Designing a minibinder for the SPT6 S1 motif domain

The binder covers a largely nonpolar surface on the S1 motif domain of transcription elongation factor SPT6 from Cryptococcus neoformans var. neoformans serotype D. Strands supply leucine, valine, proline and phenylalanine side chains, bordered by a helical segment and by a loop that offers hydrogen bonds. The binder, 92 residues long, meets this surface mainly through its third and fourth helices.

Target sequence: GLKVTATVRKAISARVFCQLESGLDAVLERDYVADEDQAPVTSCDEVFKPRQAIKGVVIMPEPARFQVRISTR

Starting binder sequence: SRLARIFERDPDAILREVRRVMRRRRVSASTAMYLVLAASSSALTRVFKAFVEEKGGSRLDLRKMSNEEFEAFLEEFIPEFRRAVERRRAAQ

The two are predicted to dock like this:
């Protein structure tokens, strides 16, 4: 998939709302977050903080929401 | 980004790049456009979002367009992007 860098806008337990360097909105669902310390992440807001930079890959555009889904796995 | 520079010099390259992505990744035109947006610039993203909002906003379902319809949509978009680039340069 296309490699991207995103900046976290906010995180909730289930997902991270981001913006790509290109200005496009992005969402990182919890299931697509790389394991932390060999365990699945259970709450995204405990791991990701606003303004944090993350690297991921685009896995699916969501044109109806004018965004893309990304993965850190 | 390199794509951002290419598109600002030659806005018609946007449609050519979308078609290239469609062929290489075997995806629809709308999906290809969003991959191009992801790899490009905030200027392209902002102008395209405004254009989509102008043409119908949240009621416009780009996924329901055929590839031919979406490519025609991009042909209408490209002049708007060209004008936006020219306006930015004139303001500098």
């Amino acid at each position: 998939g296309l490699k991207v860098t995103a900046t976290v806008r906010k995180a909730i337990s289930a997902r991270v709302f981001c913006q790509l360097e290109s200005g496009l909105d992005a969402v990182l669902e919890r299931d697509y977050v790389a394991d932390e310390d060999q365990a699945p992440v259970t709450s995204c807001d405990e791991v990701f903080k606003p303004r944090q930079a993350i690297k991921g890959v685009v896995i699916m555009p969501e044109p109806a929401r004018f965004q893309v889904r990304i993965s850190t796995r | 980004s390199r794509l951002a520079r290419i598109f600002e010099r030659d806005p018609d390259a946007i449609l050519r790049e979308v078609r290239r992505v469609m062929r290489r990744r075997r995806v629809s035109a709308s999906t290809a456009m969003y991959l191009v947006l992801a790899a490009s610039s905030s200027a392209l993203t902002r102008v395209f979002k405004a254009f989509v909002e102008e043409k119908g906003g949240s009621r416009l379902d780009l996924r329901k367009m055929s590839n031919e319809e979406f490519e025609a949509f991009l042909e209408e978009f490209i002049p708007e992007f060209r004008r936006a680039v020219e306006r930015r340069r004139a303001a500098q």

Every structure here is computed, and every binding outcome is inferred from those structures rather than measured. All substitutions are in the binder. Each mutant is built on and compared with the baseline, the best design so far, and a substitution is carried forward only where stated.

1. Binder Arg63 sits in a loop and rests against target Pro63. What does R63S do? Prediction: Computed binding goes up, and this mutant becomes the baseline. Ser63 only grazes target Pro63 and Ala64, but binder Ser30, Leu35 and Leu37 gain contact with target Pro63, Pro61 and Leu24, respectively. A small loop residue may let helix 3 settle closer to the target.

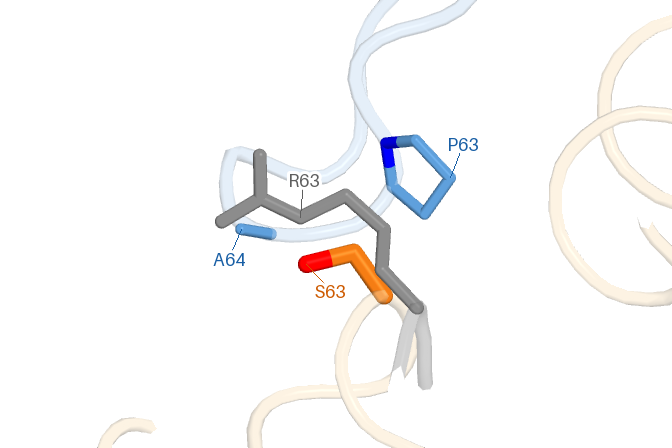
R63S beside target Pro63 and Ala64, with the old side chain gray, the new one orange and target residues blue. The close-ups each come from a single predicted structure, whose polar contacts are dashed; the discussion ignores those that don't recur across predictions.

2. Binder Ala38, in helix 3, hydrogen-bonds through its backbone to target Ser22. How does A38M fare? Prediction: It comes out far behind in the prediction. The binder cannot be placed reliably, so there are no new contacts to interpret. Methionine probably needs more room than the alanine methyl group occupies.

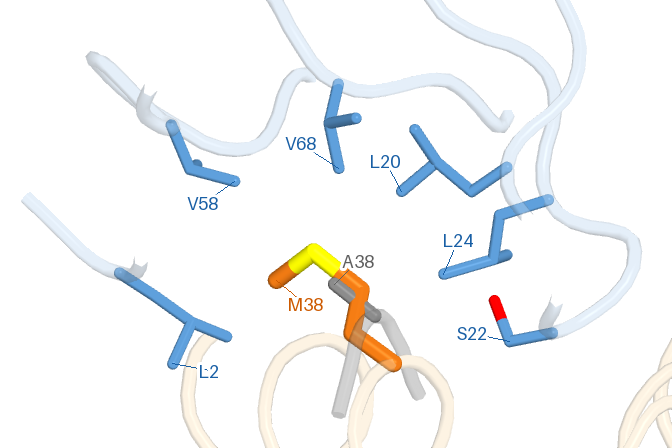
A38M with target Leu2, Ser22, Leu24, Val58 and Val68.

3. In helix 3, binder Leu35 lies against target Val58 and Pro61. What follows from L35N? Prediction: Computed binding goes down. Asn35 merely brushes target Leu2, Val58 and Pro61, while binder Ser30 loses target Pro63 and binder Leu37 loses target Leu24. A polar amide is likely a poor partner for this nonpolar patch.

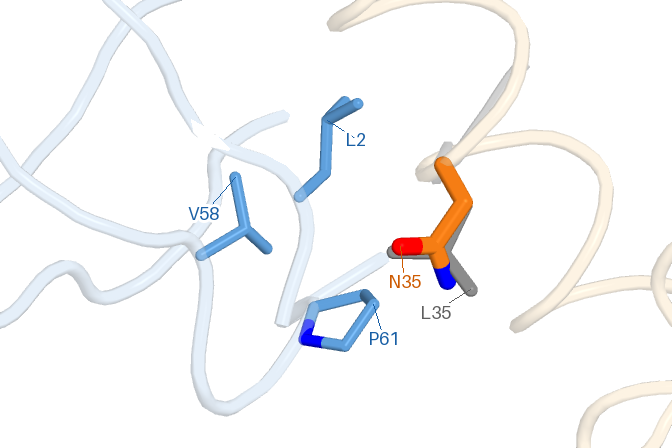
L35N with target Leu2, Val58 and Pro61.

4. Binder Ser42, in helix 4, shares a backbone-to-backbone hydrogen bond with target Ser22. What is the effect of S42R? Prediction: The substitution is predicted to be helpful and joins the baseline. Arg42 keeps that bond, adds hydrogen bonds to target Gln19 and the Glu21 backbone, and lies along Ser22 and Gly23. Binder Leu37 loses contact with target Leu24. A longer polar side chain may suit this helical site, although the added bonds need not be the cause.

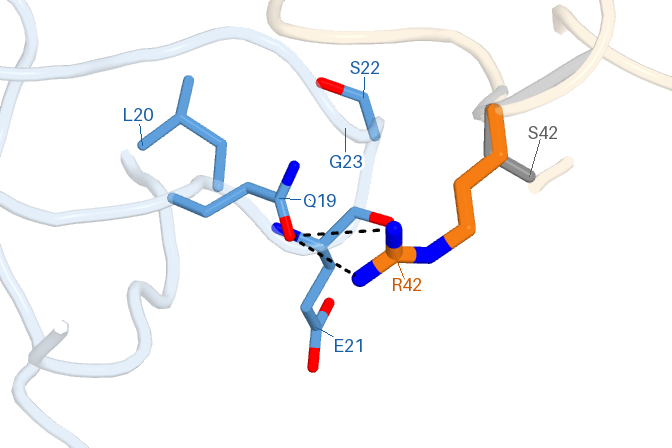
S42R with target Gln19, Glu21, Ser22 and Gly23.

5. The ring of binder Tyr34, in helix 3, contacts target Leu24, Pro61, Pro63 and Phe66. What happens when Y34F removes its hydroxyl? Prediction: The mutant comes out far ahead in the prediction and is the new baseline. Phe34 retains target Leu24, Pro63 and Phe66 but gives up Pro61, and binder Leu37 regains target Leu24. Burying a hydroxyl without a partner costs its hydrogen bonds to water, so a plain ring probably suits these nonpolar surroundings better.

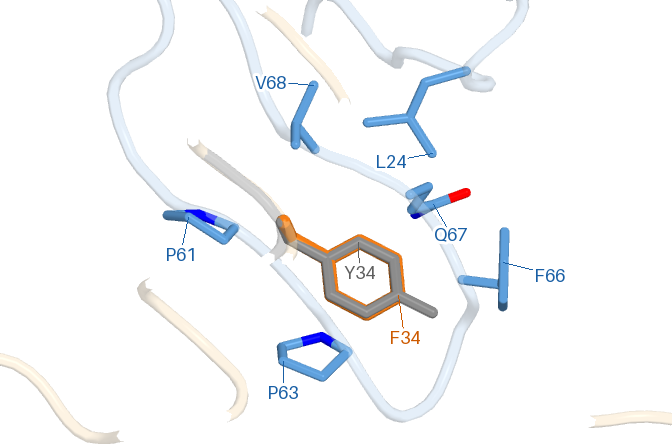
Y34F with target Leu24, Pro61, Pro63 and Phe66.

6. Binder Ser63 makes only glancing contact from its loop with target Pro63 and Ala64. How does S63F compare? Prediction: It is predicted to be harmful. Phe63 is just as weakly engaged with the same residues. The contacts do not explain the loss, though it fits a preference for a small residue here.

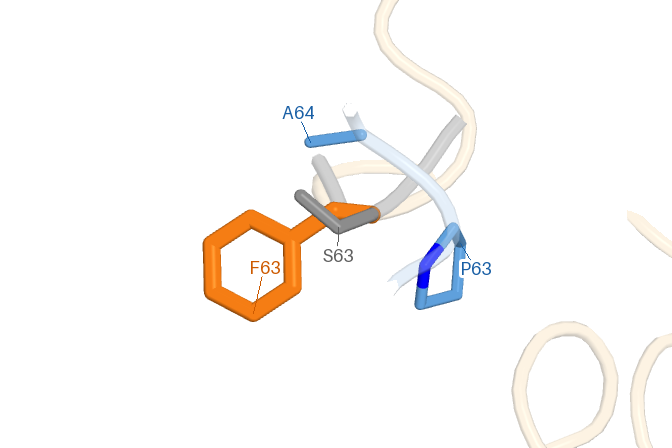
S63F with target Pro63 and Ala64.

7. Binder Arg42 hydrogen-bonds to target Gln19, Glu21 and Ser22 and also contacts Gly23. What comes of R42K, which keeps the positive charge? Prediction: Computed binding is about unchanged. Lys42 retains only the backbone bond to target Ser22, which suggests that arginine's additional hydrogen bonds are dispensable.

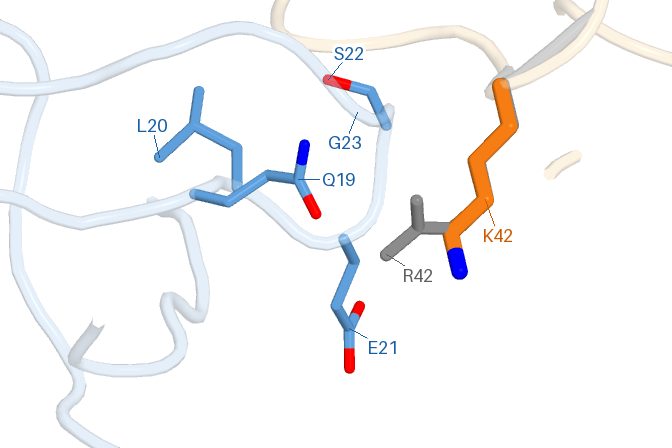
R42K with target Gln19, Glu21, Ser22 and Gly23.

8. Binder Thr31, in helix 3, leans on target Pro61. Where does T31N rank? Prediction: It is roughly level with the baseline in the prediction. Asn31 still meets target Pro61, and binder Leu62 picks up target Pro63. The contact apparently does not require threonine's branched shape.

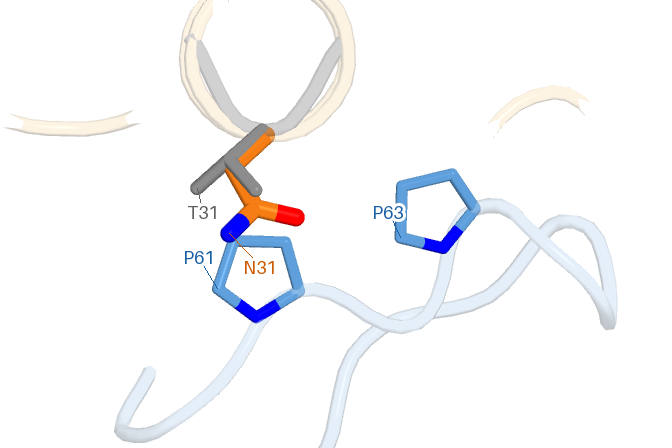
T31N with target Pro61 and Pro63.

9. T31S removes a methyl group from the same binder threonine, next to target Pro61. What is the result? Prediction: The change is predicted to be harmless, with no clear gain. Ser31 keeps the proline contact, and binder Asp61 engages target Ala64. Several small polar residues seem to serve equally well here.

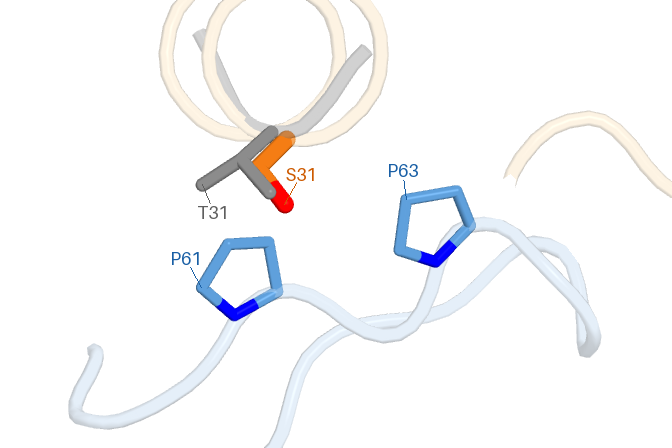
T31S with target Pro61 and Pro63.

10. Binder Arg42 contacts target Gln19, Glu21, Ser22 and Gly23. What happens when R42Q makes it neutral? Prediction: Computed binding holds about steady. Gln42 keeps the hydrogen bonds to the backbones of target Glu21 and Ser22 and still lies against Ser22, but loses Gln19 and Gly23. Positive charge appears unnecessary. Arginine, lysine and glutamine are all longer and more helix-favoring than serine, and either trait could matter.

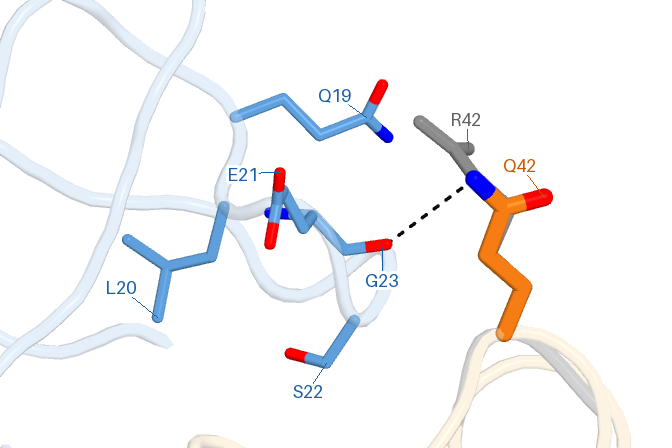
R42Q with target Gln19, Glu21, Ser22 and Gly23.

11. A38L puts a branched side chain on helix 3, where the backbone of binder Ala38 bonds to target Ser22. How does this mutant do? Prediction: Computed binding goes down sharply. Leu38 reaches target Leu2, Leu24, Val58 and Val68. Binder Phe34 gains target Pro61, binder Asp61 gains target Ala64, and binder Lys49 forms a salt bridge with target Asp25. However, binder residues 37, 38 and 42 lose their backbone bonds to target Ser22, and binder Ala39 loses target Leu2. The bulk probably pries the binder away from the target loop, a cost the added contacts do not repay.

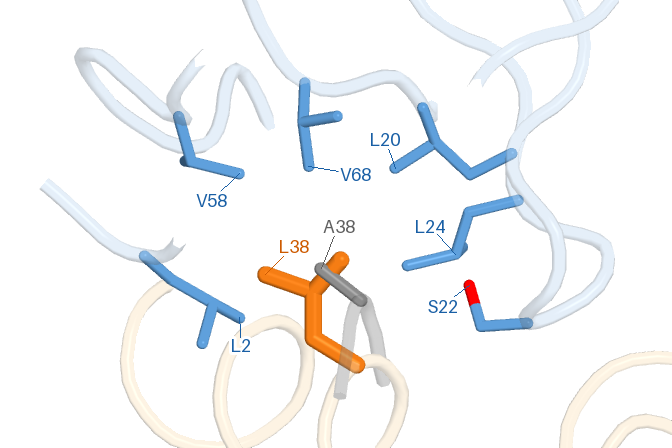
A38L with target Leu2, Ser22, Leu24, Val58 and Val68.

12. Binder Ser63 skims target Pro63 and Ala64. What does the long, flexible side chain of S63M do? Prediction: This mutant comes out behind in the prediction. Met63 rests on target Pro63, as arginine does in the starting design, and binder Phe34 gains target Pro61. Since arginine, phenylalanine and methionine all trail serine, bulk is a likelier problem than charge.

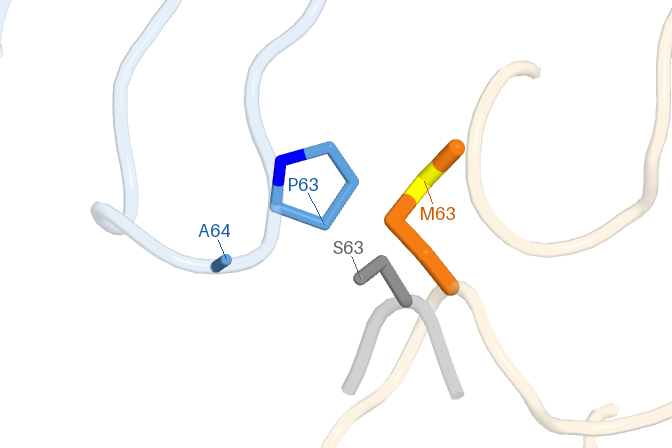
S63M with target Pro63 and Ala64.

13. Binder Asp61, in a loop, has only faint contact with target Ala64. What follows when D61N removes its charge? Prediction: Computed binding stays much the same. Asn61 remains at the fringe of target Ala64, and binder Leu62 gains target Pro63. This peripheral charge seems to contribute little.

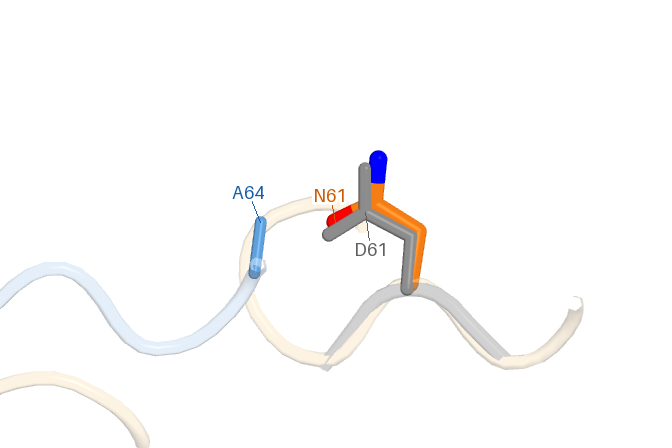
D61N with target Ala64.

14. In helix 4, binder Val52 sits against target Phe66. How does V52W fare? Prediction: It is predicted to be harmless but brings no clear advantage. Trp52 keeps that contact, binder Phe34 and Asp61 gain target Pro61 and Ala64, respectively, and binder Lys49 forms a salt bridge with target Asp25. There seems to be room for a large ring, though the contacts do not explain the lack of a gain.

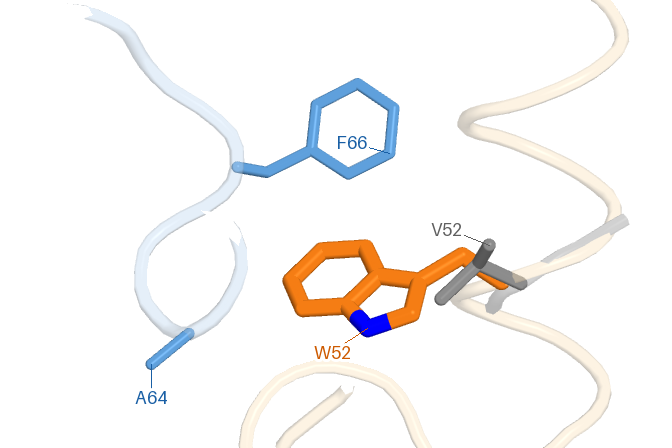
V52W with target Ala64 and Phe66.

15. Binder Ala39, in helix 3, touches target Leu2. What is the effect of A39V? Prediction: The mutant and the baseline come out about even in the prediction. Val39 still meets target Leu2, now joined by binder Leu35, while binder Leu62 gains target Pro63. This position apparently has space for a modestly larger nonpolar group.

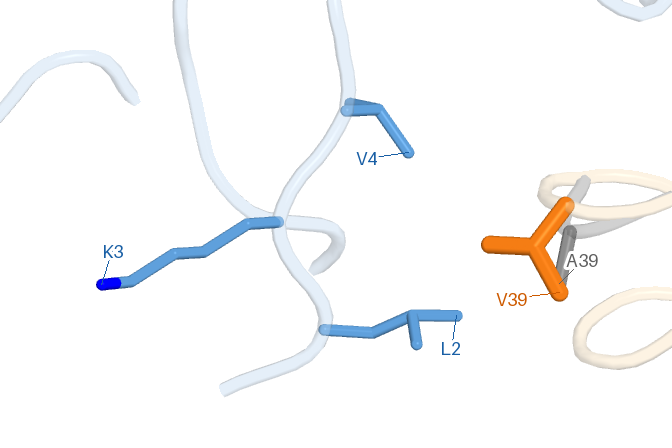
A39V with target Leu2, Lys3 and Val4.

16. Binder Ser41, in the loop between helices 3 and 4, lightly brushes target Ser22. What happens with S41G? Prediction: Computed binding hardly moves. Gly41 has similarly marginal contact with target Ser22, so the binder's serine side chain probably does little at the interface.

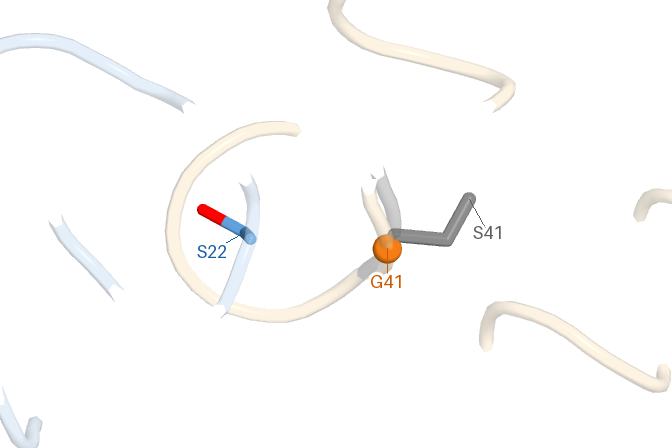
S41G with target Ser22.

17. Binder Phe48, in helix 4, lies against target Phe66. Where does F48D rank? Prediction: It is predicted to be very harmful, and no dependable bound arrangement emerges. Replacing an aromatic ring with a short, charged group likely removes nonpolar packing against the target, and may also unsettle the binder's own fold.

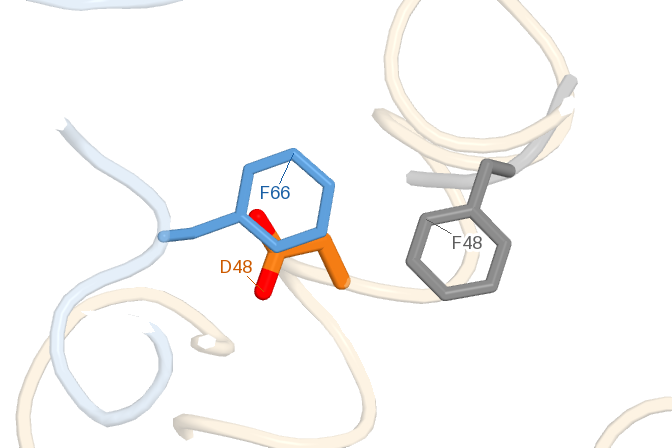
F48D, laid onto the baseline's pose, with target Phe66.

18. A38F places an aromatic ring at binder Ala38, whose backbone bonds to target Ser22. What is the outcome? Prediction: The mutant falls far behind in the prediction, and its position on the target is uncertain. As with methionine and leucine, the side chain is probably too large for such a close approach.

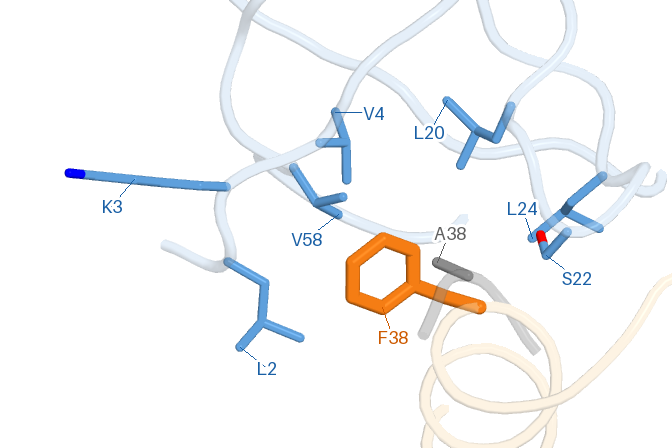
A38F with target Leu2, Leu20, Ser22, Leu24 and Val58.

The best design in the series carries Y34F, S42R and R63S. It comes out far ahead of the starting binder in the prediction, and its interface is modelled with confidence.

Final binder sequence: SRLARIFERDPDAILREVRRVMRRRRVSASTAMFLVLAASSRALTRVFKAFVEEKGGSRLDLSKMSNEEFEAFLEEFIPEFRRAVERRRAAQ

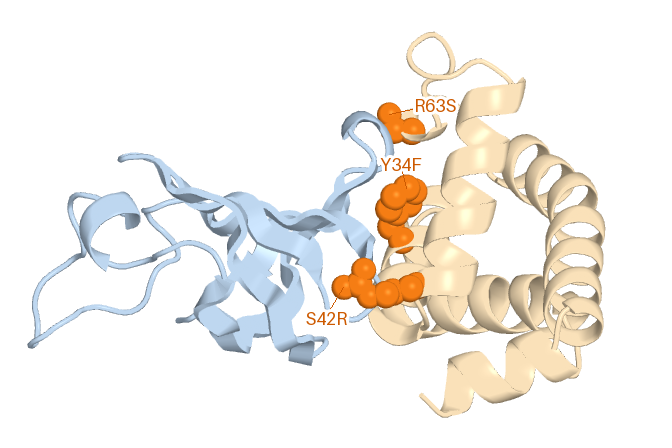
The whole final complex, with the target pale blue, the binder pale orange and the side chains that differ from the start as orange spheres.

Against this target, the predictions favor nonpolar side chains over the nonpolar patch. Binder position 34 does much better with phenylalanine than tyrosine among target Leu24, Pro63 and Phe66. Binder Leu35 covers target Val58 and Pro61, and binder Phe48 meets target Phe66. The polar or charged alternatives tried at these positions all lower computed binding.

The predictions also favor a close fit around target Ser22, which hydrogen-bonds with binder Leu37, Ala38, Arg42 and Thr45. Binder position 38 is best kept as small as alanine, while position 42 suits a long polar residue, whether arginine, lysine or glutamine. Binder positions 31, 39, 41, 52 and 61 tolerate the substitutions tried, without a clear predicted gain. Bulk is the thing to avoid at binder position 38 and, less severely, at position 63, where serine is preferred even when a larger side chain makes more contact with the target.